The target is a PemK-like, MazF-like toxin from a type II toxin-antitoxin system of Pseudonocardiaceae.

Target sequence: MPAIRAGLLKLDKDVKVVVLKADPKAGPEDLVTVVPFIKSKPKSGVRYHEVNTFYGDIWVLVRDVYSTRAANLKNRWSPLDHLKSHQFAPLKAAVDKASE

The starting design is a helical minibinder of 94 residues: SNNLSAANLSEEQLQEIIRGFKRQAQKVKKRGSLTKHQQEDVIDVLKEVGKNRKVAQKVLKGLRKIKKEVGGNKAAKRFLSSLISILKRIAAAN

Predicted complex (target, then binder):
């Protein structure tokens, strides 16, 4: 069972997500906190955090945080499979600010 | 093909990687260099690609094509020559 950790980019069914929080000991039925992202700049009025990566830009929908079962999270089969520390820390801050 | 093993990338994934290098080459062409984080990202991708000799050869072909496409831009050509040299060394060591 592959380890799920903060910063991974996964699929929850058809939804592309960044893992925000995961207990390192989480079993398949345990909940993981995720936030959706898209690969096109969102429409006006949608709150987002942009991440610029080697592979291109992604836009994280910071108001749409939710939980899903660890077992639901699948590989995206993309070489962009995680955010680096310097990318993830500002994203986490933007999510926290969006929840205020 | 869409049937991947751990040792192989799909053609789509391969092109995603090559487009990433092209994006970096265009940044060098426009700005003269990459930031420290951008350079680290480039090296990390070269290390990952270099773990598989077959993948590395395909990426080398892509890098050589990008080098031709940047024309006379000296900074971008030097950047791409450096990447080609680094990837050849990584692939040879694996």
């Amino acid at each position: 069972m592959p380890a799920i950790r903060a910063g991974l980019l996964k699929l929850d069914k058809d939804v592309k997500v960044v893992v925000l929080k995961a207990d390192p000991k989480a079993g398949p039925e345990d909940l993981v906190t995720v936030v959706p992202f898209i690969k096109s700049k969102p429409k006006s009025g949608v709150r987002y955090h942009e991440v610029n990566t080697f592979y291109g830009d992604i836009w994280v929908l910071v108001r749409d945080v939710y939980s899903t079962r660890a077992a639901n999270l699948k590989n995206r089969w993309s070489p962009l499979d995680h955010l680096k520390s310097h990318q993830f820390a500002p994203l986490k801050a933007a999510v926290d600010k969006a929840s205020e | 093909s869409n049937n991947l093993s751990a040792a192989n990338l799909s053609e789509e994934q391969l092109q995603e990687i090559i487009r990433g290098f092209k994006r970096q080459a265009q940044k060098v062409k426009k700005r003269g260099s990459l930031t420290k984080h951008q350079q680290e990202d480039v090296i990390d991708v070269l290390k990952e690609v270099g773990k598989n000799r077959k993948v590395a050869q395909k990426v080398l072909k892509g890098l050589r094509k990008i080098k031709k496409e940047v024309g006379g831009n000296k900074a971008a050509k030097r950047f791409l020559s450096s990447l080609i040299s680094i990837l050849k060394r990584i692939a040879a060591a694996n």

The site on the target consists mostly of loops. One stretch carries the aromatic pair F54 and Y55, another runs from R76 to K84, and H86 sits in a helix just beyond. All structures here are computed, and every outcome is a prediction drawn from scoring a modelled interface, with nothing measured. Each round applies one or two swaps to the baseline, the best binder design so far.

## Round 1: position 37

The swap is H to K at position 37, in the binder's second helix, where histidine rests against target H86. The variant underperforms the baseline in silico and is dropped. Lysine still reaches H86, but the binder shifts. Its Q13 and E16 leave target P79, while its E16 gains a salt bridge to target K39 and its V45 meets target L80. A ring may seat this end of the helix better than a flexible, charged chain.

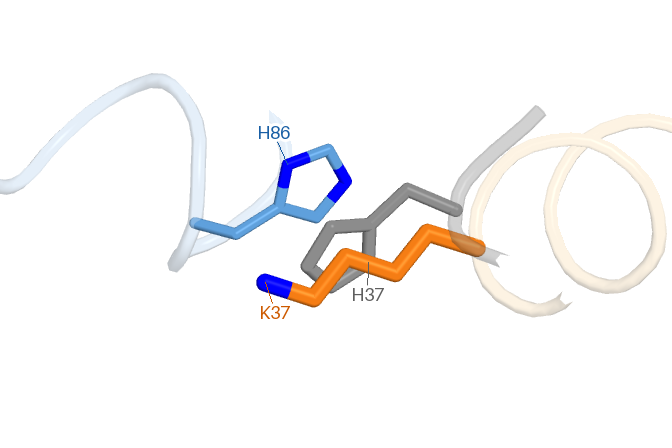
H to K at position 37, with the old side chain in gray, the new one in orange and target H86 in blue. Each close-up shows one of several predicted models, with close polar atoms joined by dashes; the text follows the consensus of the predictions, so the two can differ.

## Round 2: position 21

In the first helix, F to M at position 21 replaces a ring that lies against target F54. By the score the result is inferior, so phenylalanine stays. Methionine keeps the F54 contact, but binder I17 loses target P79. A flexible hydrophobic chain probably supports this patch less well than a rigid aromatic ring.

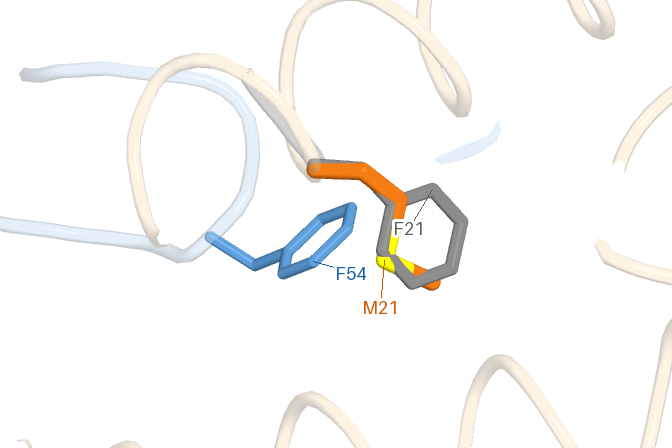
F to M at position 21, beside target F54.

## Round 3: position 45

V to A at position 45 trims a second-helix side chain that also touches target F54. This design underperforms in silico by a wide margin and is set aside. Alanine still contacts F54, yet binder Q24 loses its hydrogen bond to that residue's backbone, and binder Q13 comes off target P79. Valine's two extra methyl groups likely fill space that keeps the surrounding contacts in register.

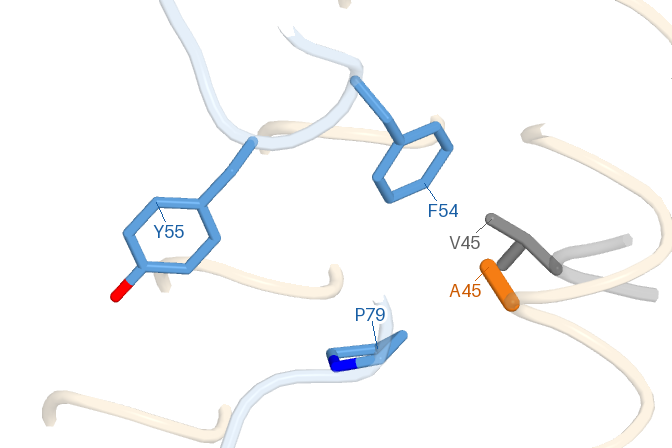
V to A at position 45, with target F54, Y55 and P79.

## Round 4: positions 20 and 40

Two swaps arrive together: G to M at position 20 in the first helix, and E to Y at position 40 in the second. The glycine only grazes target F54, as the glutamate does target K84. The pair is far inferior by the score, and neither is kept. The model cannot place this binder reliably. Methionine may crowd a spot where glycine leaves room, but the two effects cannot be separated.

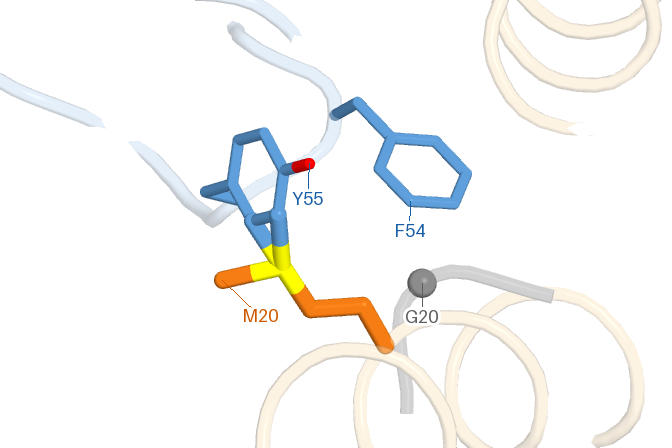
G to M at position 20, near target F54 and Y55.

## Round 5: position 42

V to F at position 42 enlarges a second-helix residue in contact with target F54. In silico it underperforms, and the baseline stands. The new ring also touches F54 and no other contact changes, so the contacts leave this result unexplained.

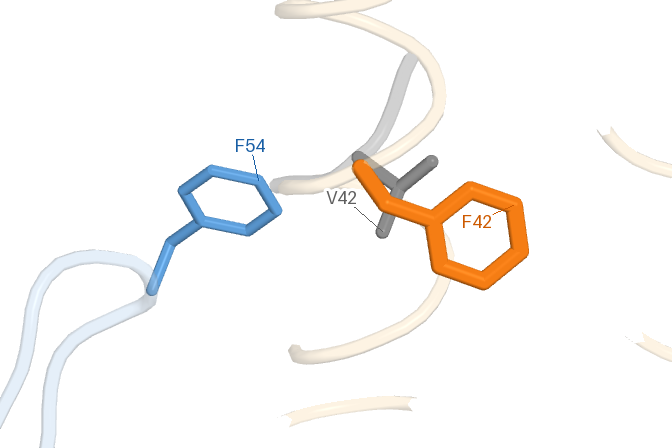
V to F at position 42, next to target F54.

## Round 6: positions 23 and 41

This round combines R to Y at position 23 with D to R at position 41. The first-helix arginine touches target G56 and pairs with target D57, while the second-helix aspartate forms a salt bridge with target K84. The combination heavily underperforms in silico and is discarded. Tyrosine lies against target Y55 and G56 and hydrogen-bonds to D57, and the new arginine contacts target F54 instead of K84. The binder moves, taking its E16 and I17 off target P79. Losing both salt bridges is a plausible cause, though neither swap can be blamed alone.

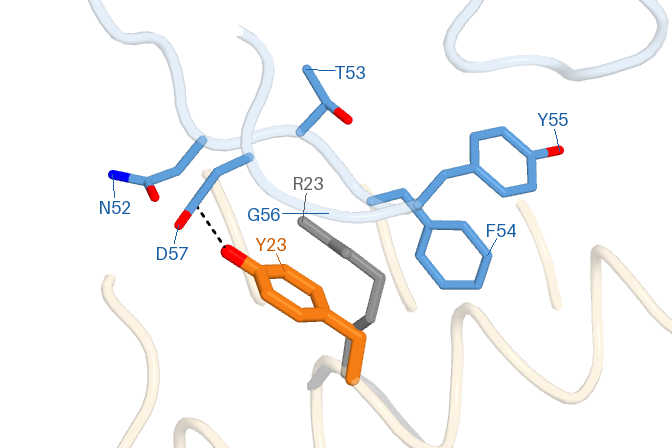
R to Y at position 23, with the old binder laid onto the new pose near target Y55, G56 and D57.

## Round 7: position 41

D to G at position 41 removes the side chain that pairs with target K84. The variant is inferior by the score, and aspartate remains. Glycine makes only glancing contact with target L80, and in the shifted pose binder Q13 and E16 lose target P79. The missing salt bridge probably matters, and glycine may also loosen the helix.

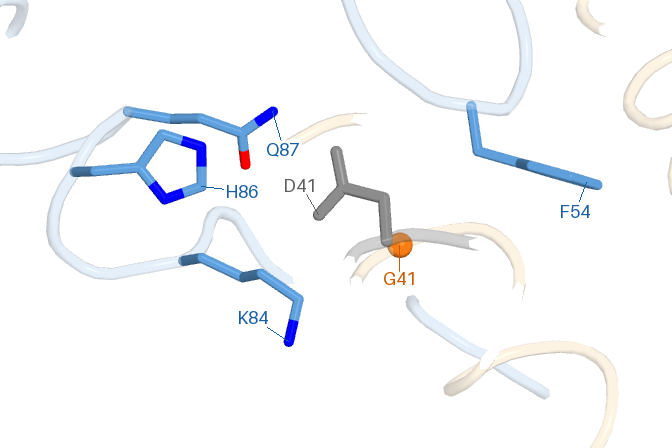
D to G at position 41, with target F54, K84, H86 and Q87.

## Round 8: position 21

F to T at position 21 puts a small polar residue where the binder's ring meets target F54. It underperforms severely in silico and goes no further. Threonine hardly reaches F54, and binder I17 again loses target P79. Together with the milder loss for methionine, this suggests that the position needs hydrophobic bulk, preferably aromatic.

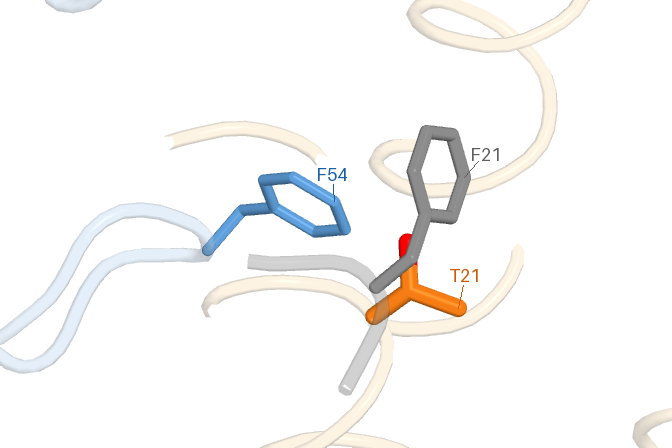
F to T at position 21, beside target F54.

## Round 9: position 41

D to K at position 41 reverses the charge facing target K84. The score rates this design far inferior, leaving the baseline unchanged. Lysine pairs with target D81 and hydrogen-bonds to the backbone of target H82. As the binder moves, its L9, Q13 and I17 pick up target P79, R76 and Y55 respectively, while its E16 leaves P79. Repulsion from K84 likely drives a less favorable arrangement, despite the new contacts.

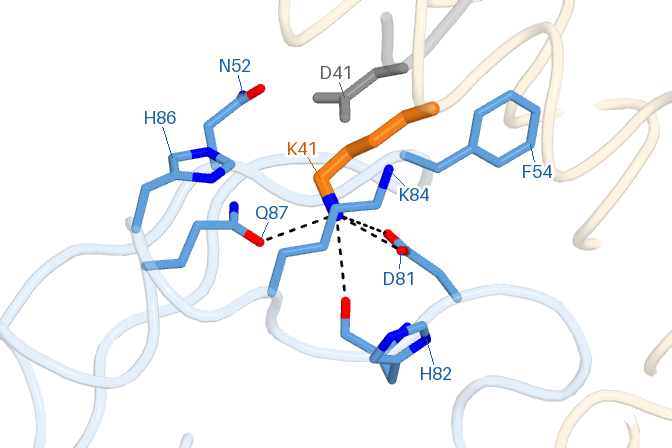
D to K at position 41, among target residues including D81, H82 and K84.

## Round 10: position 41

D to E at position 41 keeps the charge that pairs with target K84 and adds one methylene group. The longer acid underperforms in silico and is not retained. It brushes target T53, F54, L80, K84 and Q87 without forming the salt bridge. The pairing seems to depend on reach as well as charge.

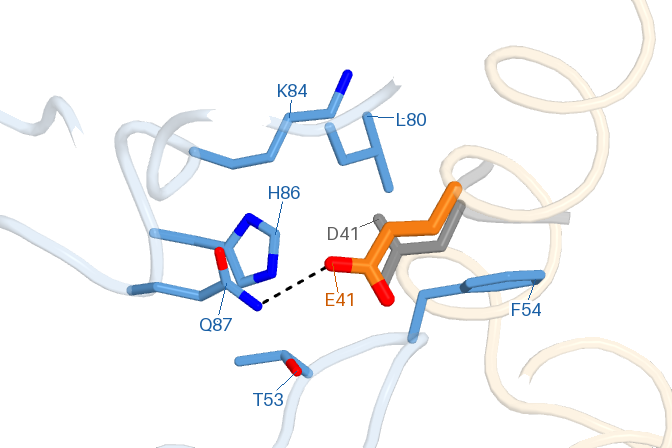
D to E at position 41, with target T53, F54, L80, K84, H86 and Q87.

## Round 11: positions 9 and 44

L to Q at position 9 changes a loop residue with no lasting target contact, and D to E at position 44 lengthens a second-helix acid paired with target K84. The design outperforms the baseline in silico, and both swaps carry forward. Glutamate keeps the salt bridge and also lies against target L80, while glutamine has no regular partner. The pose adjusts: binder E16 pairs with target R76, binder D41 meets L80, and binder V45 meets target P79, which binder Q13 and E16 release. The longer acid may be responsible, but this round does not isolate it.

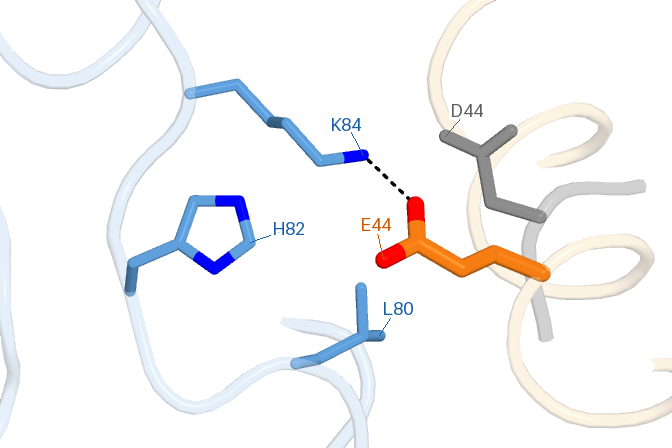
D to E at position 44, with target L80, H82 and K84.

## Round 12: position 41

D to E at position 41 returns on the new baseline, where aspartate touches target L80 and pairs with target K84. It is again inferior by the score, so aspartate stays. Glutamate holds the L80 contact but loses the salt bridge, supporting the idea that the shorter acid places its charge better.

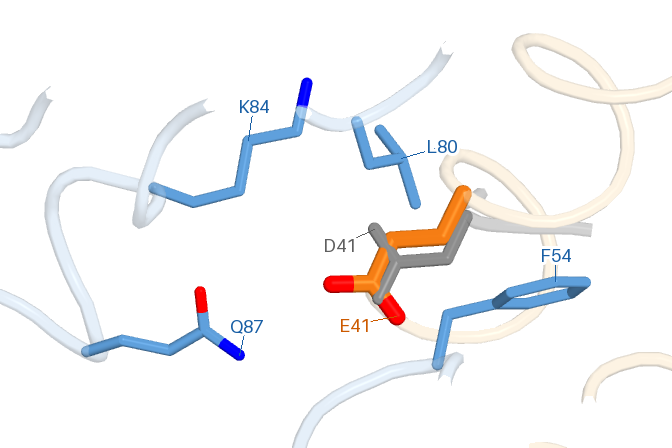
D to E at position 41, near target F54, L80, K84 and Q87.

## Round 13: position 44

E to R at position 44 reverses the charge of a residue that rests on target L80 and pairs with target K84. Arginine underperforms in silico and is dropped. It preserves the L80 contact without the salt bridge. Binder E40 pairs with K84 instead, and binder V42 loses target F54. The substitute pairing apparently does not make up for a positive charge so near K84.

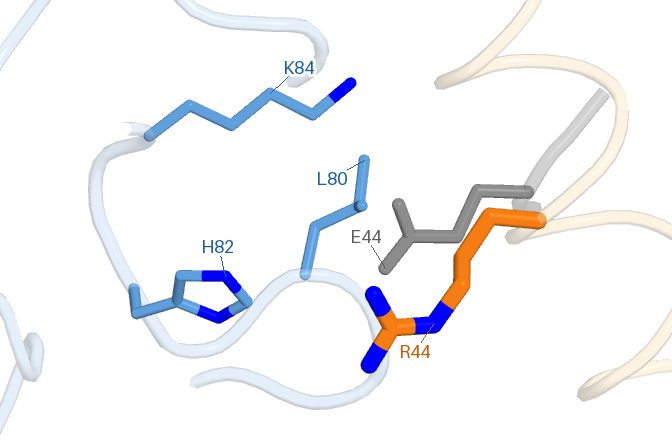
E to R at position 44, with target L80, H82 and K84.

## Round 14: position 24

Q to D at position 24 shortens a first-helix residue that touches target F54 and hydrogen-bonds to its backbone. The variant is superior by the score and becomes the baseline. Aspartate scarcely contacts F54, and binder V42 loses it, but binder R23 now bonds to the F54 backbone and lies against target Y55. The shorter side chain may give the neighboring arginine room to settle onto the loop.

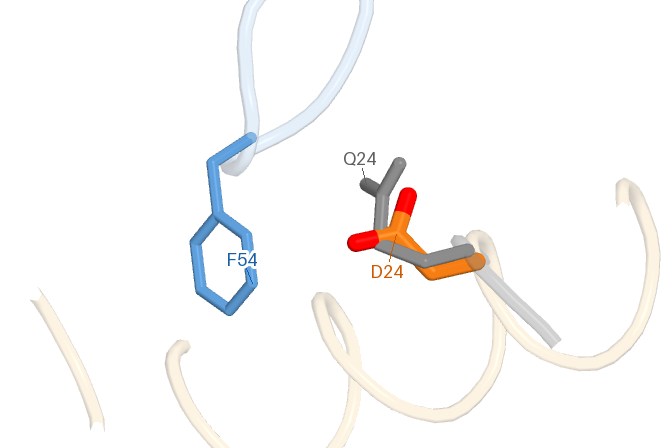
Q to D at position 24, beside target F54.

## Round 15: position 55

V to A at position 55 alters the binder's third helix, at a residue with no consistent target contact. In silico the swap outperforms the baseline, and it is kept. Alanine is likewise away from the interface, though binder I17 regains target P79 and binder R23 loses its bond to the target F54 backbone. The contacts offer no clear explanation, but alanine's preference for helices could help indirectly.

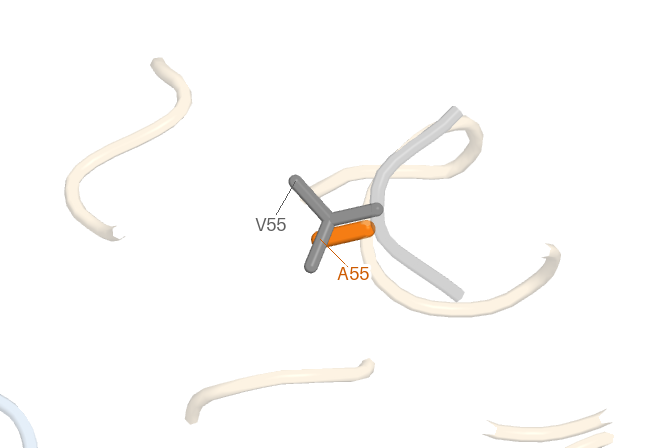
V to A at binder position 55, with no target residue close enough to draw.

## Round 16: position 17

I to E at position 17 introduces a charge where the first helix leans on target P79. The result is far inferior by the score, and isoleucine stays. No dependable pose emerges, so new contacts cannot be described. Forcing a carboxylate into a nonpolar contact is the likely cost.

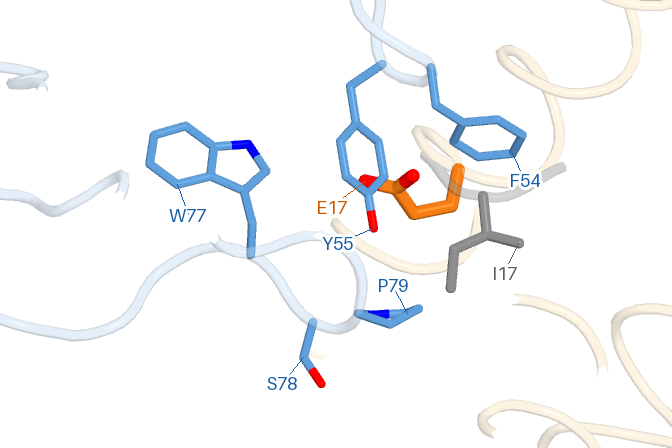
I to E at position 17, with the variant laid onto the earlier design's pose near target F54, Y55, W77, S78 and P79.

## Round 17: position 44

E to D at position 44 restores the original acid where glutamate touches target L80 and pairs with target K84. The reversion greatly underperforms in silico, so glutamate is retained. Aspartate keeps the salt bridge but loses L80. This swap isolates position 44 and suggests that reaching L80 matters greatly, which also fits the smaller loss for arginine, a residue that keeps that contact.

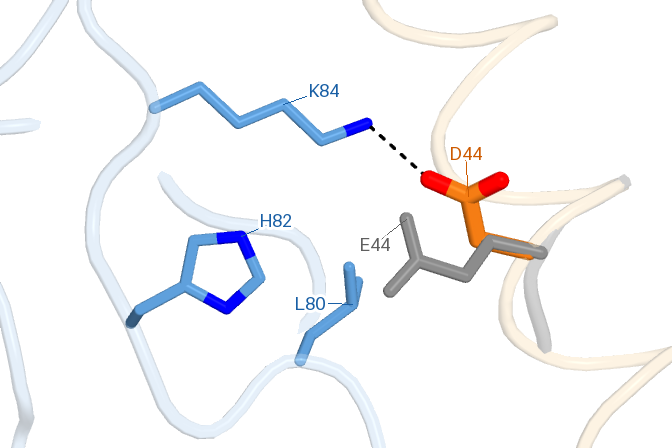
E to D at position 44, with target L80, H82 and K84.

## The resulting design and what the target favors

The best design is the baseline set in round 15. It carries L to Q at position 9, Q to D at position 24, D to E at position 44 and V to A at position 55. It is far superior to the start by the score, and its interface is predicted with confidence.

Final sequence: SNNLSAANQSEEQLQEIIRGFKRDAQKVKKRGSLTKHQQEDVIEVLKEVGKNRKAAQKVLKGLRKIKKEVGGNKAAKRFLSSLISILKRIAAAN

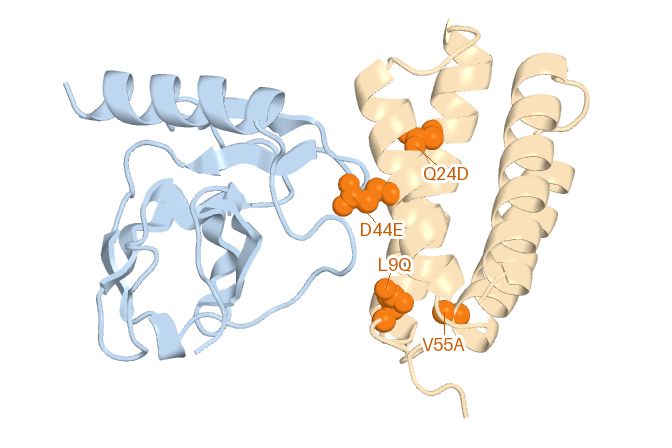
The whole final complex, with the target in pale blue, the binder in pale orange and the side chains that differ from the start as orange spheres.

The predictions favor a hydrophobic center against target F54, P79 and L80. On the binder, that means an aromatic ring at position 21, a nonpolar side chain such as isoleucine at 17, and valine's bulk at 45. Beside this center, they favor two acids of different lengths facing target K84: aspartate at 41 and glutamate at 44, both also touching L80.

Polar residues line the edge of the final model. Binder E12, Q13 and E16 engage target R76, binder Q9 hydrogen-bonds to target S78, and binder E48 touches target P79. Binder R23 lies along target Y55 and G56. None of these positions is tested alone. Single swaps do favor histidine over lysine at 37, aspartate over glutamine at 24, and alanine over valine at 55.

The predictions disfavor positive charge at binder positions 41 and 44, exchanging either acid for the other, smaller side chains at 21 or 45, an acid at 17, and phenylalanine at 42. They also disfavor enlarging positions 20 and 40 together. Around target K84, they reward a side chain whose length fits as well as its charge.